# Designing a minibinder for a BlaI/MecI/CopY regulator

The target is a BlaI/MecI/CopY family transcriptional regulator from Nocardiopsis.

Target sequence: MNDAEDVRICAVFPVPPHRIPAPPTMRLRTAGSHGRGRPMRGLGELEAAIMTALWRADGPLQVRGILETMVYDRELAYTTVMTVTGILHRKGLLEREKVGRAWAYRARETHAEYTARVMGEVLESGPDPGSTLRCFVERFGDEDVARLHHLLHQVGDRRERYRSQDSATTQ

Starting binder: SAQEYRNKQLAIALAKFIIAYHKMGYVSEKDENELLELADLAFNAESQEEFDEYFSEGRDKLMRVLEAAEARRQ

The predicted pose of the binder on its target:
């Protein structure tokens, strides 16, 4: 029971006007009552839900907009979303801008860019990235192998153009 | 730092008070939105001076809103 902490927090705020009741004692949440969700690679359950909302959005969202847009399997308090959004920003996953007097957030990377970065980190963390990559590609169906082959040609062409541009610049 | 953590806890508490008084019918949706913007700014403050500015503004505005609500009930 955290009644002492609740009392200390209430003492920071002025006494409400005489005819306005004090709000119910508010407990600062401690860890423990939230169920475990389905984390996304490198993200906790709430972090994943917030990122998903921001990836689907057509532009930056304020905390209220994030809360209203999220798909999550239980009801969330505004302050919970505010806190986790702040964590995501400190992690470098979000950008923000002021819209009026409020922060609006957007994901720094697209969903695909984020996923590709995490895939690369997982690949690099293993003992044999070459074998891992081979096993991964071997799970593809024929159409996916053809698509990958086309993508590899596109990447190779871009790298050839960069090398040619760098050589001409050096000359 | 310990002070940055305390500041964030105070901003969270301010936001909780704003929401509670809105649910109790003493703070309009418009005032709630404006007050929560101040709580968000305080929560995200990058200096003690910035925190003090937004937190005190939010606290003072909440009290003015509550005082106005009390006056209307008389």
């Amino acid at each position: 029971m955290n009644d002492a902490e609740d009392v200390r927090i209430c003492a920071v705020f002025p006494v409400p006007p005489h005819r306005i009741p004090a709000p119910p004692t508010m407990r600062l949440r401690t860890a423990g009552s939230h169920g475990r969700g389905r984390p996304m690679r490198g993200l906790g359950e709430l972090e994943a839900a917030i990122m998903t909302a921001l990836w689907r959005a057509d532009g930056p969202l304020q905390v209220r907009g994030i809360l209203e847009t999220m798909v999550y399997d239980r009801e969330l308090a505004y302050t919970t979303v505010m806190t986790v959004t702040g964590i995501l920003h400190r992690k470098g996953l979000l950008e923000r801008e002021k819209v009026g007097r409020a922060w609006a957030y957007r994901a720094r990377e697209t969903h695909a860019e984020y996923t590709a970065r995490v895939m690369g980190e997982v690949l690099e963390s293993g003992p044999d990235p070459g074998s891992t990559l081979r096993c991964f590609v071997e799970r593809f169906g024929d159409e996916d192998v053809a698509r990958l082959h086309h993508l590899l040609h596109q990447v190779g062409d871009r790298r050839e153009r960069y090398r040619s541009q760098d050589s001409a610049t050096t000359q | 730092s310990a002070q940055e953590y305390r500041n964030k806890q105070l901003a969270i508490a301010l936001a909780k008070f704003i929401i509670a008084y809105h649910k109790m019918g003493y703070v309009s949706e418009k005032d709630e939105n404006e007050l929560l913007e101040l709580a968000d700014l305080a929560f995200n403050a990058e200096s003690q001076e910035e925190f003090d500015e937004y937190f005190s503004e939010g606290r003072d505005k909440l009290m003015r809103v509550l005082e106005a609500a009390e006056a209307r009930r008389q």

All structures and binding changes here are computed predictions, and none is confirmed by experiment.

## Binder helices 1 and 2 and their neighbors

Step 1. Do the binder swaps F17Y and F43M hurt or help binding?

Prediction: They hurt, relative to the baseline (the best design so far, here the start). In helix 1, Y17 keeps target F13 and P23 but trades C10 for M26. In helix 2, M43 keeps target M82 and loses T83, perhaps because a flexible chain covers that surface less well than a ring. Neither swap is kept.

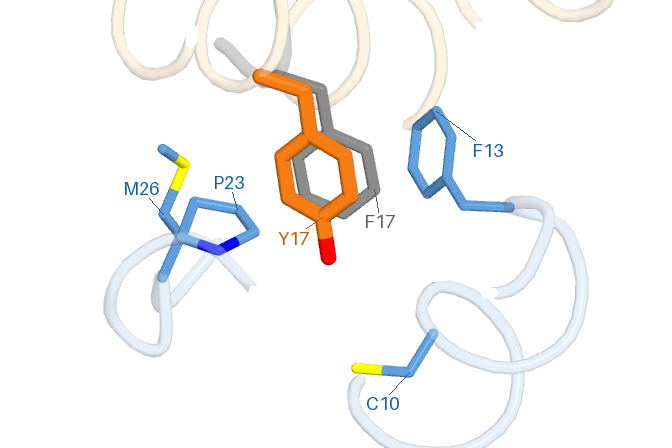
Binder swap F17Y beside target C10, F13, P23 and M26, with the old side chain gray, the new one orange and target residues blue. Dashes in these pictures mark polar contacts in a single prediction; the discussion ignores those that don't recur across predictions.

Step 2. Could E37Q, N44A and M63Q boost affinity for the target?

Prediction: Yes, they likely boost it. Q37 still touches target A102, and its neutral amide adds a hydrogen bond to target Q62. A44 gives up hydrogen bonds to target R96 and Y105, while binder Q63 only grazes the proline-rich loop that methionine lay against. Binder D40 moves from target M82 to V63 and Y78, so helix 2 may be seated better. No swap earns sole credit, and all three enter the baseline.

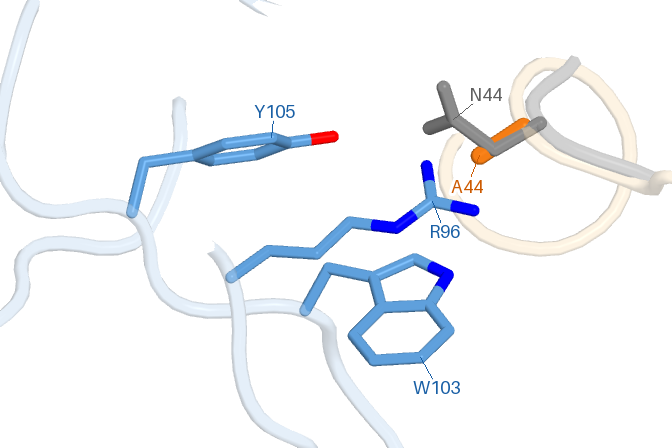
Binder swap N44A beside target R96, W103 and Y105.

Step 3. Does the A13E, E46R variant hold the target more tightly?

Prediction: Seemingly not; its grip loosens. E13 loses alanine's contact with target F13. Binder E46, in the loop after helix 2, forms a salt bridge with target R96. Arginine there reaches target W103 but puts a positive charge near R96 and K98, where repulsion is plausible. The baseline stays.

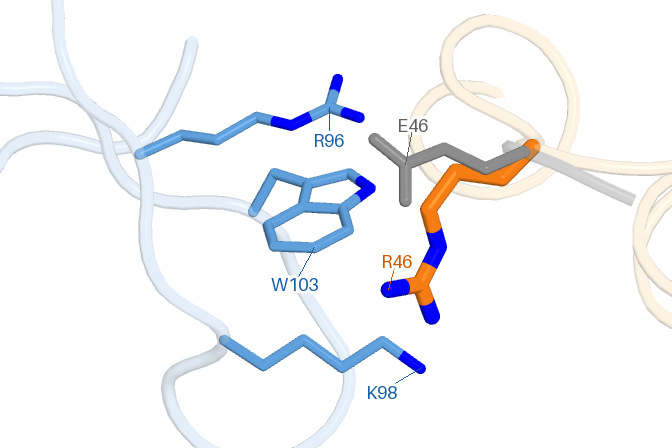
Binder swap E46R beside target R96, K98 and W103.

Step 4. Do L41Y, E46D and R59F help or hurt binding?

Prediction: They hurt badly, and no reliable bound structure emerges. In the baseline, binder L41 rests on target R101, A102 and W103, E46 pairs with target R96, and R59 touches target P14. Tyrosine might crowd its site or aspartate fall short, but these are guesses. All three are dropped.

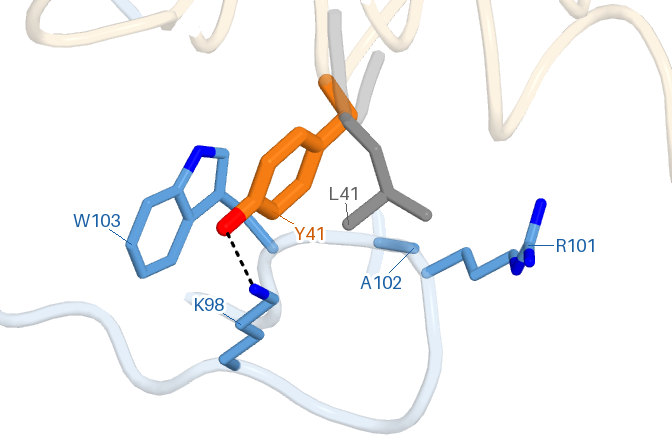
Binder swap L41Y beside target K98, R101, A102 and W103.

Step 5. Could F17V, Y26L and L36M strengthen binding?

Prediction: No, they likely weaken it. V17 loses the ring's contacts with target F13, P23 and M26. Binder L26 keeps target I20 but not P21, and M36 still meets target Y78. Binder I19 also leaves Y78, and E32 loses its salt bridge to target R64. These scattered losses may add up, and the baseline stands.

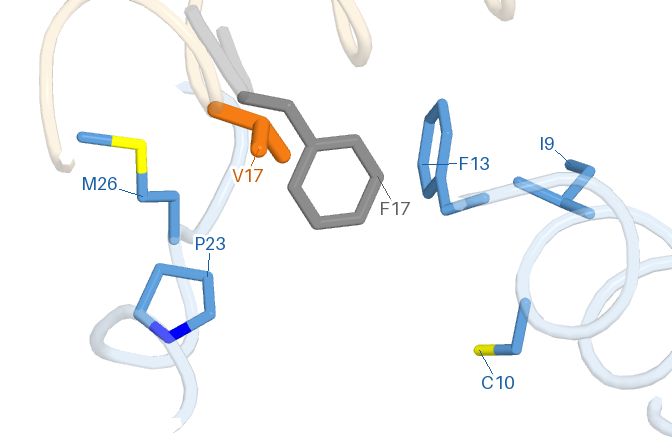
Binder swap F17V beside target I9, C10, F13, P23 and M26.

Step 6. Does the A11R, I19T, L41I variant grip more firmly?

Prediction: Seemingly not; its grip is far weaker, with no trustworthy pose. A11R puts a long, charged chain near target M82, and I19T makes a hydrophobic partner of target Y78 polar. L41I moves a branch closer to the backbone, opposite target R101 to W103. Any could be responsible, and none is kept.

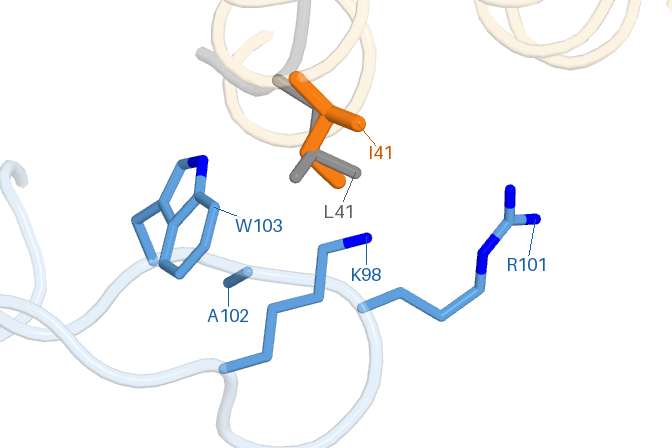
Binder swap L41I, laid onto the baseline's pose, beside target K98, R101, A102 and W103.

Step 7. Do L14V, A44V and E67S hurt or help binding?

Prediction: They hurt greatly. V14 gains packing against target F13, V44 skims target R96, W103 and Y105 just as alanine does, and S67 largely withdraws from target P17. These small changes do not explain so large a drop, though valine's poor fit to helices may contribute. The baseline is unchanged.

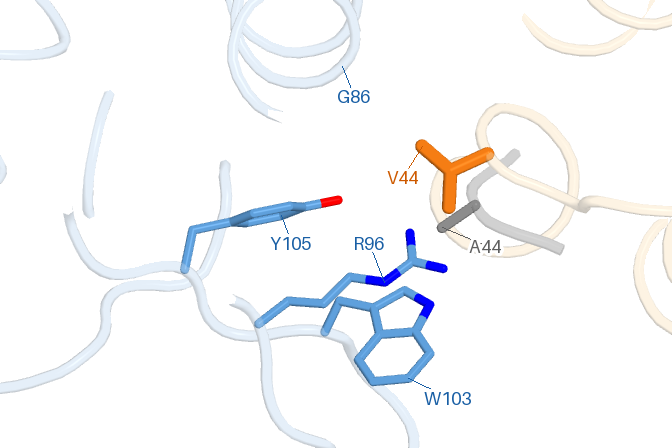
Binder swap A44V beside target G86, R96, W103 and Y105.

Step 8. Could F43V and Y54I raise affinity?

Prediction: No, they likely lower it sharply. Binder F43 spans target M82 and T83, whereas valine reaches only M82. In helix 3, isoleucine has no hydroxyl to maintain Y54's hydrogen bond with target K98. Both rings may supply reach that these shorter chains lack, and both stay.

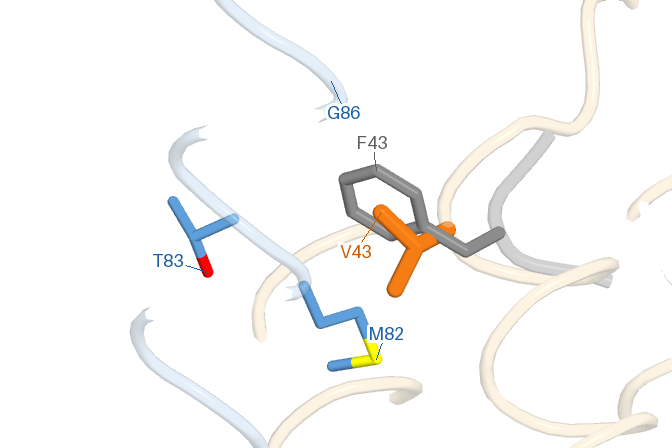
Binder swap F43V beside target M82, T83 and G86.

Step 9. Does the Q37T, E57W, Q74E variant hold on more tightly?

Prediction: Seemingly not; its hold slackens. T37 keeps target A102 but loses the hydrogen bond to Q62. W57 lies against target R101 without glutamate's salt bridge, and the bridge from binder E32 to target R64 also goes. E74 gains one with target R19, apparently too little to compensate. The swaps are discarded.

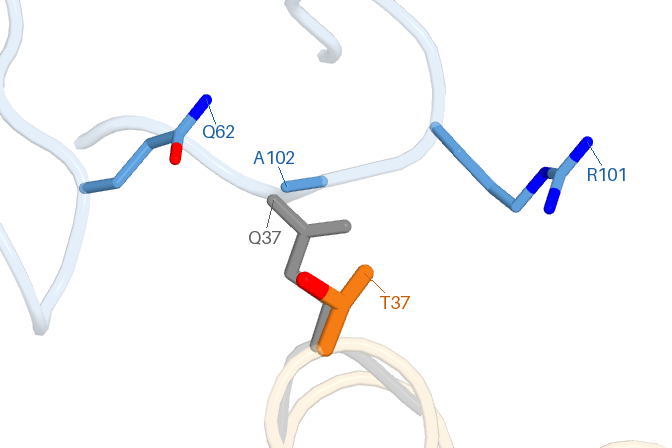
Binder swap Q37T beside target Q62, R101 and A102.

Step 10. Do A13L, L36M and D40S help or hurt binding?

Prediction: They hurt severely, leaving no dependable model of the complex. In the baseline, binder A13 touches target F13 and L36 rests on target Y78. D40 touches target V63 and hydrogen-bonds to Y78, a link serine may be too short to keep. That remains an inference, and nothing carries forward.

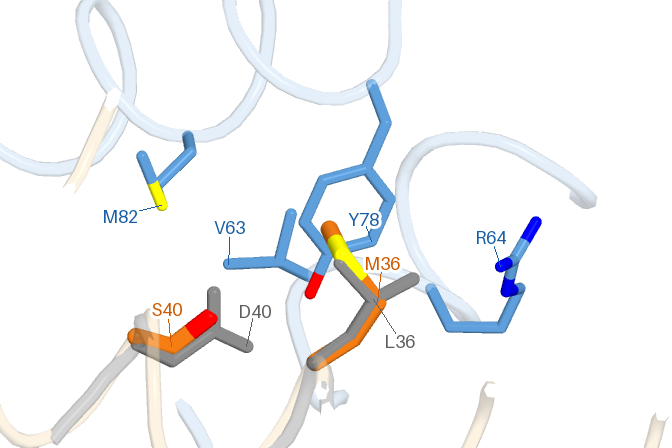
Binder swaps D40S and L36M, laid onto the baseline's pose, beside target V63, R64, Y78 and M82.

## The target's N-terminal stretch and the wider interface

Step 11. Could E67D and A69V improve binding?

Prediction: No, binding likely stays level. Late in helix 3, the shorter D67 eases away from target P17, while the larger V69 settles against target I20. The changes may cancel, or this edge may contribute little. The baseline remains.

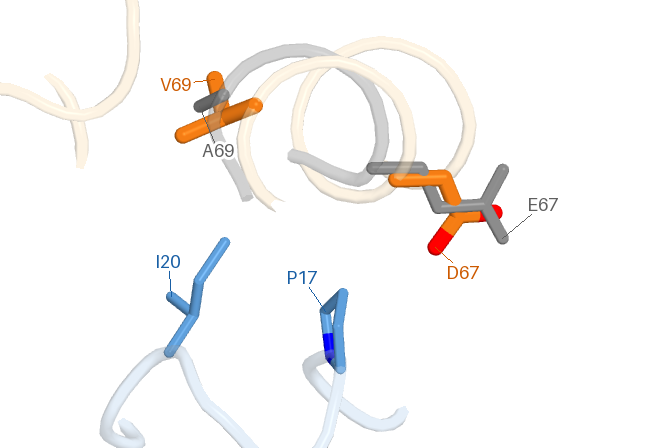
Binder swaps E67D and A69V beside target P17 and I20.

Step 12. Does the A13M, F17S variant cling more tightly?

Prediction: Seemingly not; its grip stays similar. S17 gives up target P23 and M26 and only brushes F13. One helical turn away, M13 extends beyond target F13 to I9, M26 and L28. Methionine may make up for the missing ring, or the ring may be dispensable. Neither swap is adopted.

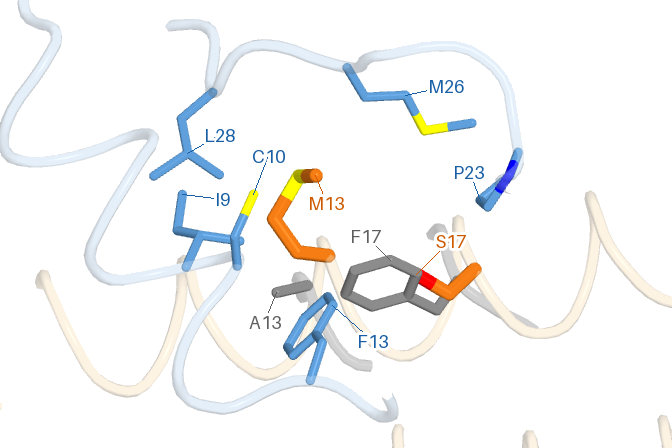
Binder swaps A13M and F17S beside target I9, C10, F13, P23, M26 and L28.

Step 13. Do E32Q, F43L and E70P hurt or help binding?

Prediction: They hurt a great deal. Neutral Q32 loses the salt bridge to target R64, and L43 keeps target M82 but not T83. P70 gives up target P17, I20 and a hydrogen bond to the R19 backbone, and proline may also distort helix 3. Binder Q37 loses target Q62 too. Blame cannot be divided, and the baseline holds.

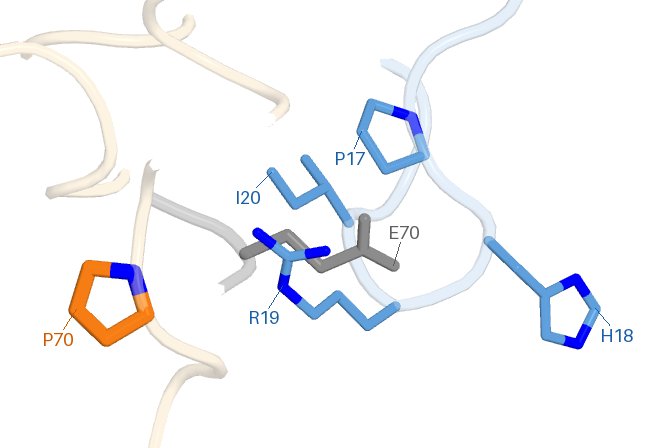
Binder swap E70P beside target P17, H18, R19 and I20.

Step 14. Could A39S, A44L and E67L boost affinity?

Prediction: No, they likely cut it steeply, and no credible pose is found. In the baseline, binder A39 lies near target M82, A44 near target R96, W103 and Y105, and E67 on target P17. Together with step 7, this suggests little room for hydrophobic bulk at 44, although both variants also change 67. All are set aside.

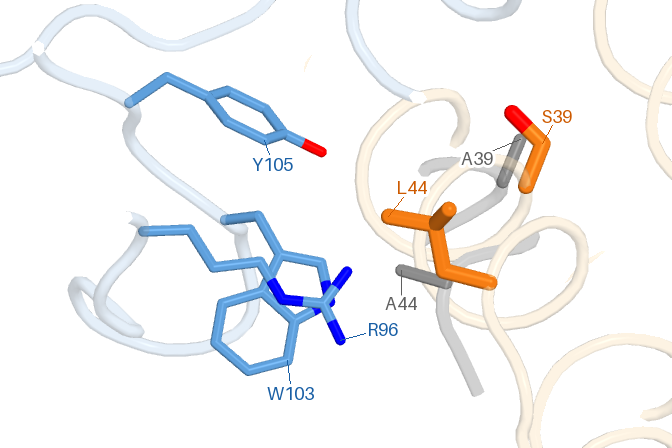
Binder swaps A44L and A39S with target R96, W103 and Y105.

Step 15. Does the F17S, E70K variant hold the target more tightly?

Prediction: Seemingly yes. S17 leaves target F13, P23 and M26 and just grazes V15, while K70 drops glutamate's contacts with target P17, R19 and I20. The pose shifts, and binder Y21 leaves target I20, P21 and P23. Lost contacts do not explain a gain, though the new arrangement might. Neither swap is tested alone, and both join the baseline.

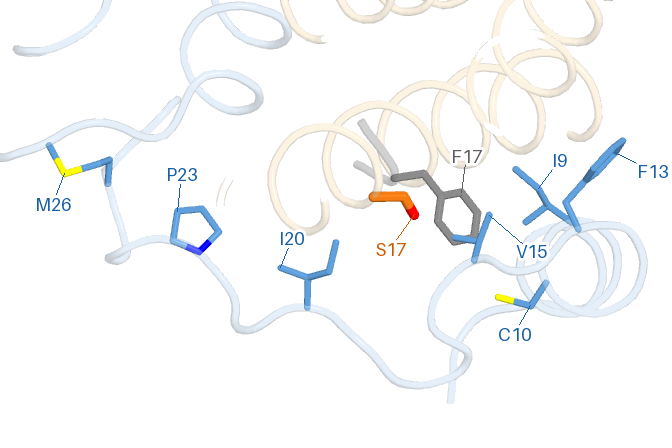
Binder swap F17S beside target I9, C10, F13, V15, I20, P23 and M26.

Step 16. Do Q37R, Y54H and D60E help or hurt binding?

Prediction: They hurt. R37 keeps target A102 but loses the hydrogen bond to Q62, and H54 loses the one to target K98. Binder L41 also slips off target R101. Position 60 makes no lasting contact either way, so the lost links are the likelier cause. The baseline is retained.

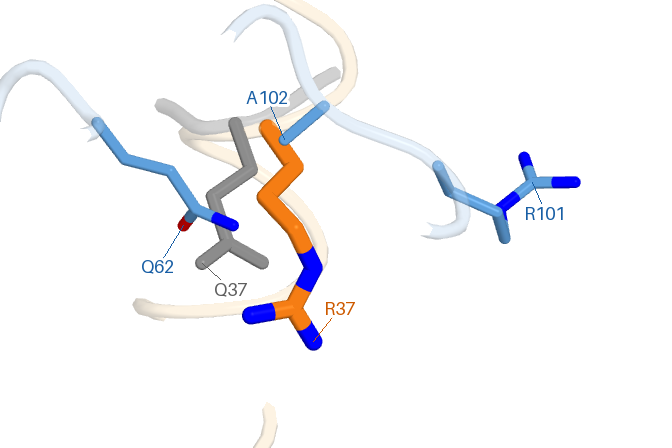
Binder swap Q37R beside target Q62, R101 and A102.

## The interface as a whole

The best design comes from step 15 and carries F17S, E37Q, N44A, M63Q and E70K. It is predicted to bind far better than the start, with a confidently modelled interface.

Final binder: SAQEYRNKQLAIALAKSIIAYHKMGYVSEKDENELLQLADLAFAAESQEEFDEYFSEGRDKLQRVLEAAKARRQ

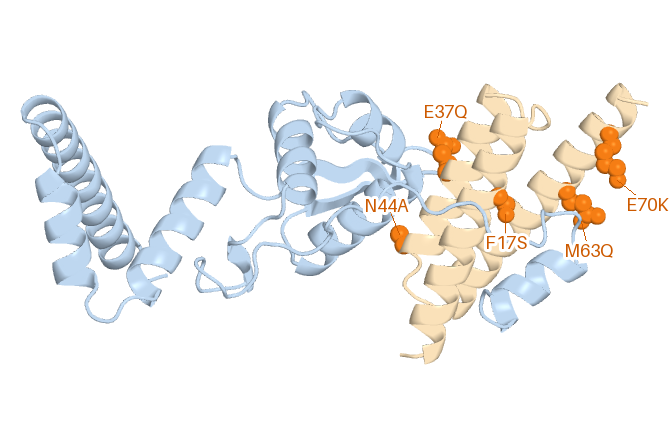
The final complex, with the target pale blue, the binder pale orange and side chains that differ from the start as orange spheres.

Because every step combines swaps, single-position lessons are inferences. The predictions favor an interface built around binder helix 2. Hydrophobic L36, helped by I19 from helix 1, meets target Y78. Leucine at 41 covers target R101 to W103, and phenylalanine at 43 spans target M82 and T83. Small alanine suits 44, where the backbone hydrogen-bonds to target R96.

They also favor acidic binder residues facing the target's arginines: E32 for R64, E46 for R96 and E57 for R101. Hydrogen bonds complete the fit, from binder N33, Q37, D40 and Y54 to target R64, Q62, Y78 and K98, respectively. Contacts with the target's N-terminal stretch look more negotiable, as the final design accepts serine at 17 and lysine at 70.

The predictions argue against positive charge at binder position 46, larger hydrophobic chains at 44, replacing L41 or F43, and breaking the hydrogen bonds at 37, 40 and 54.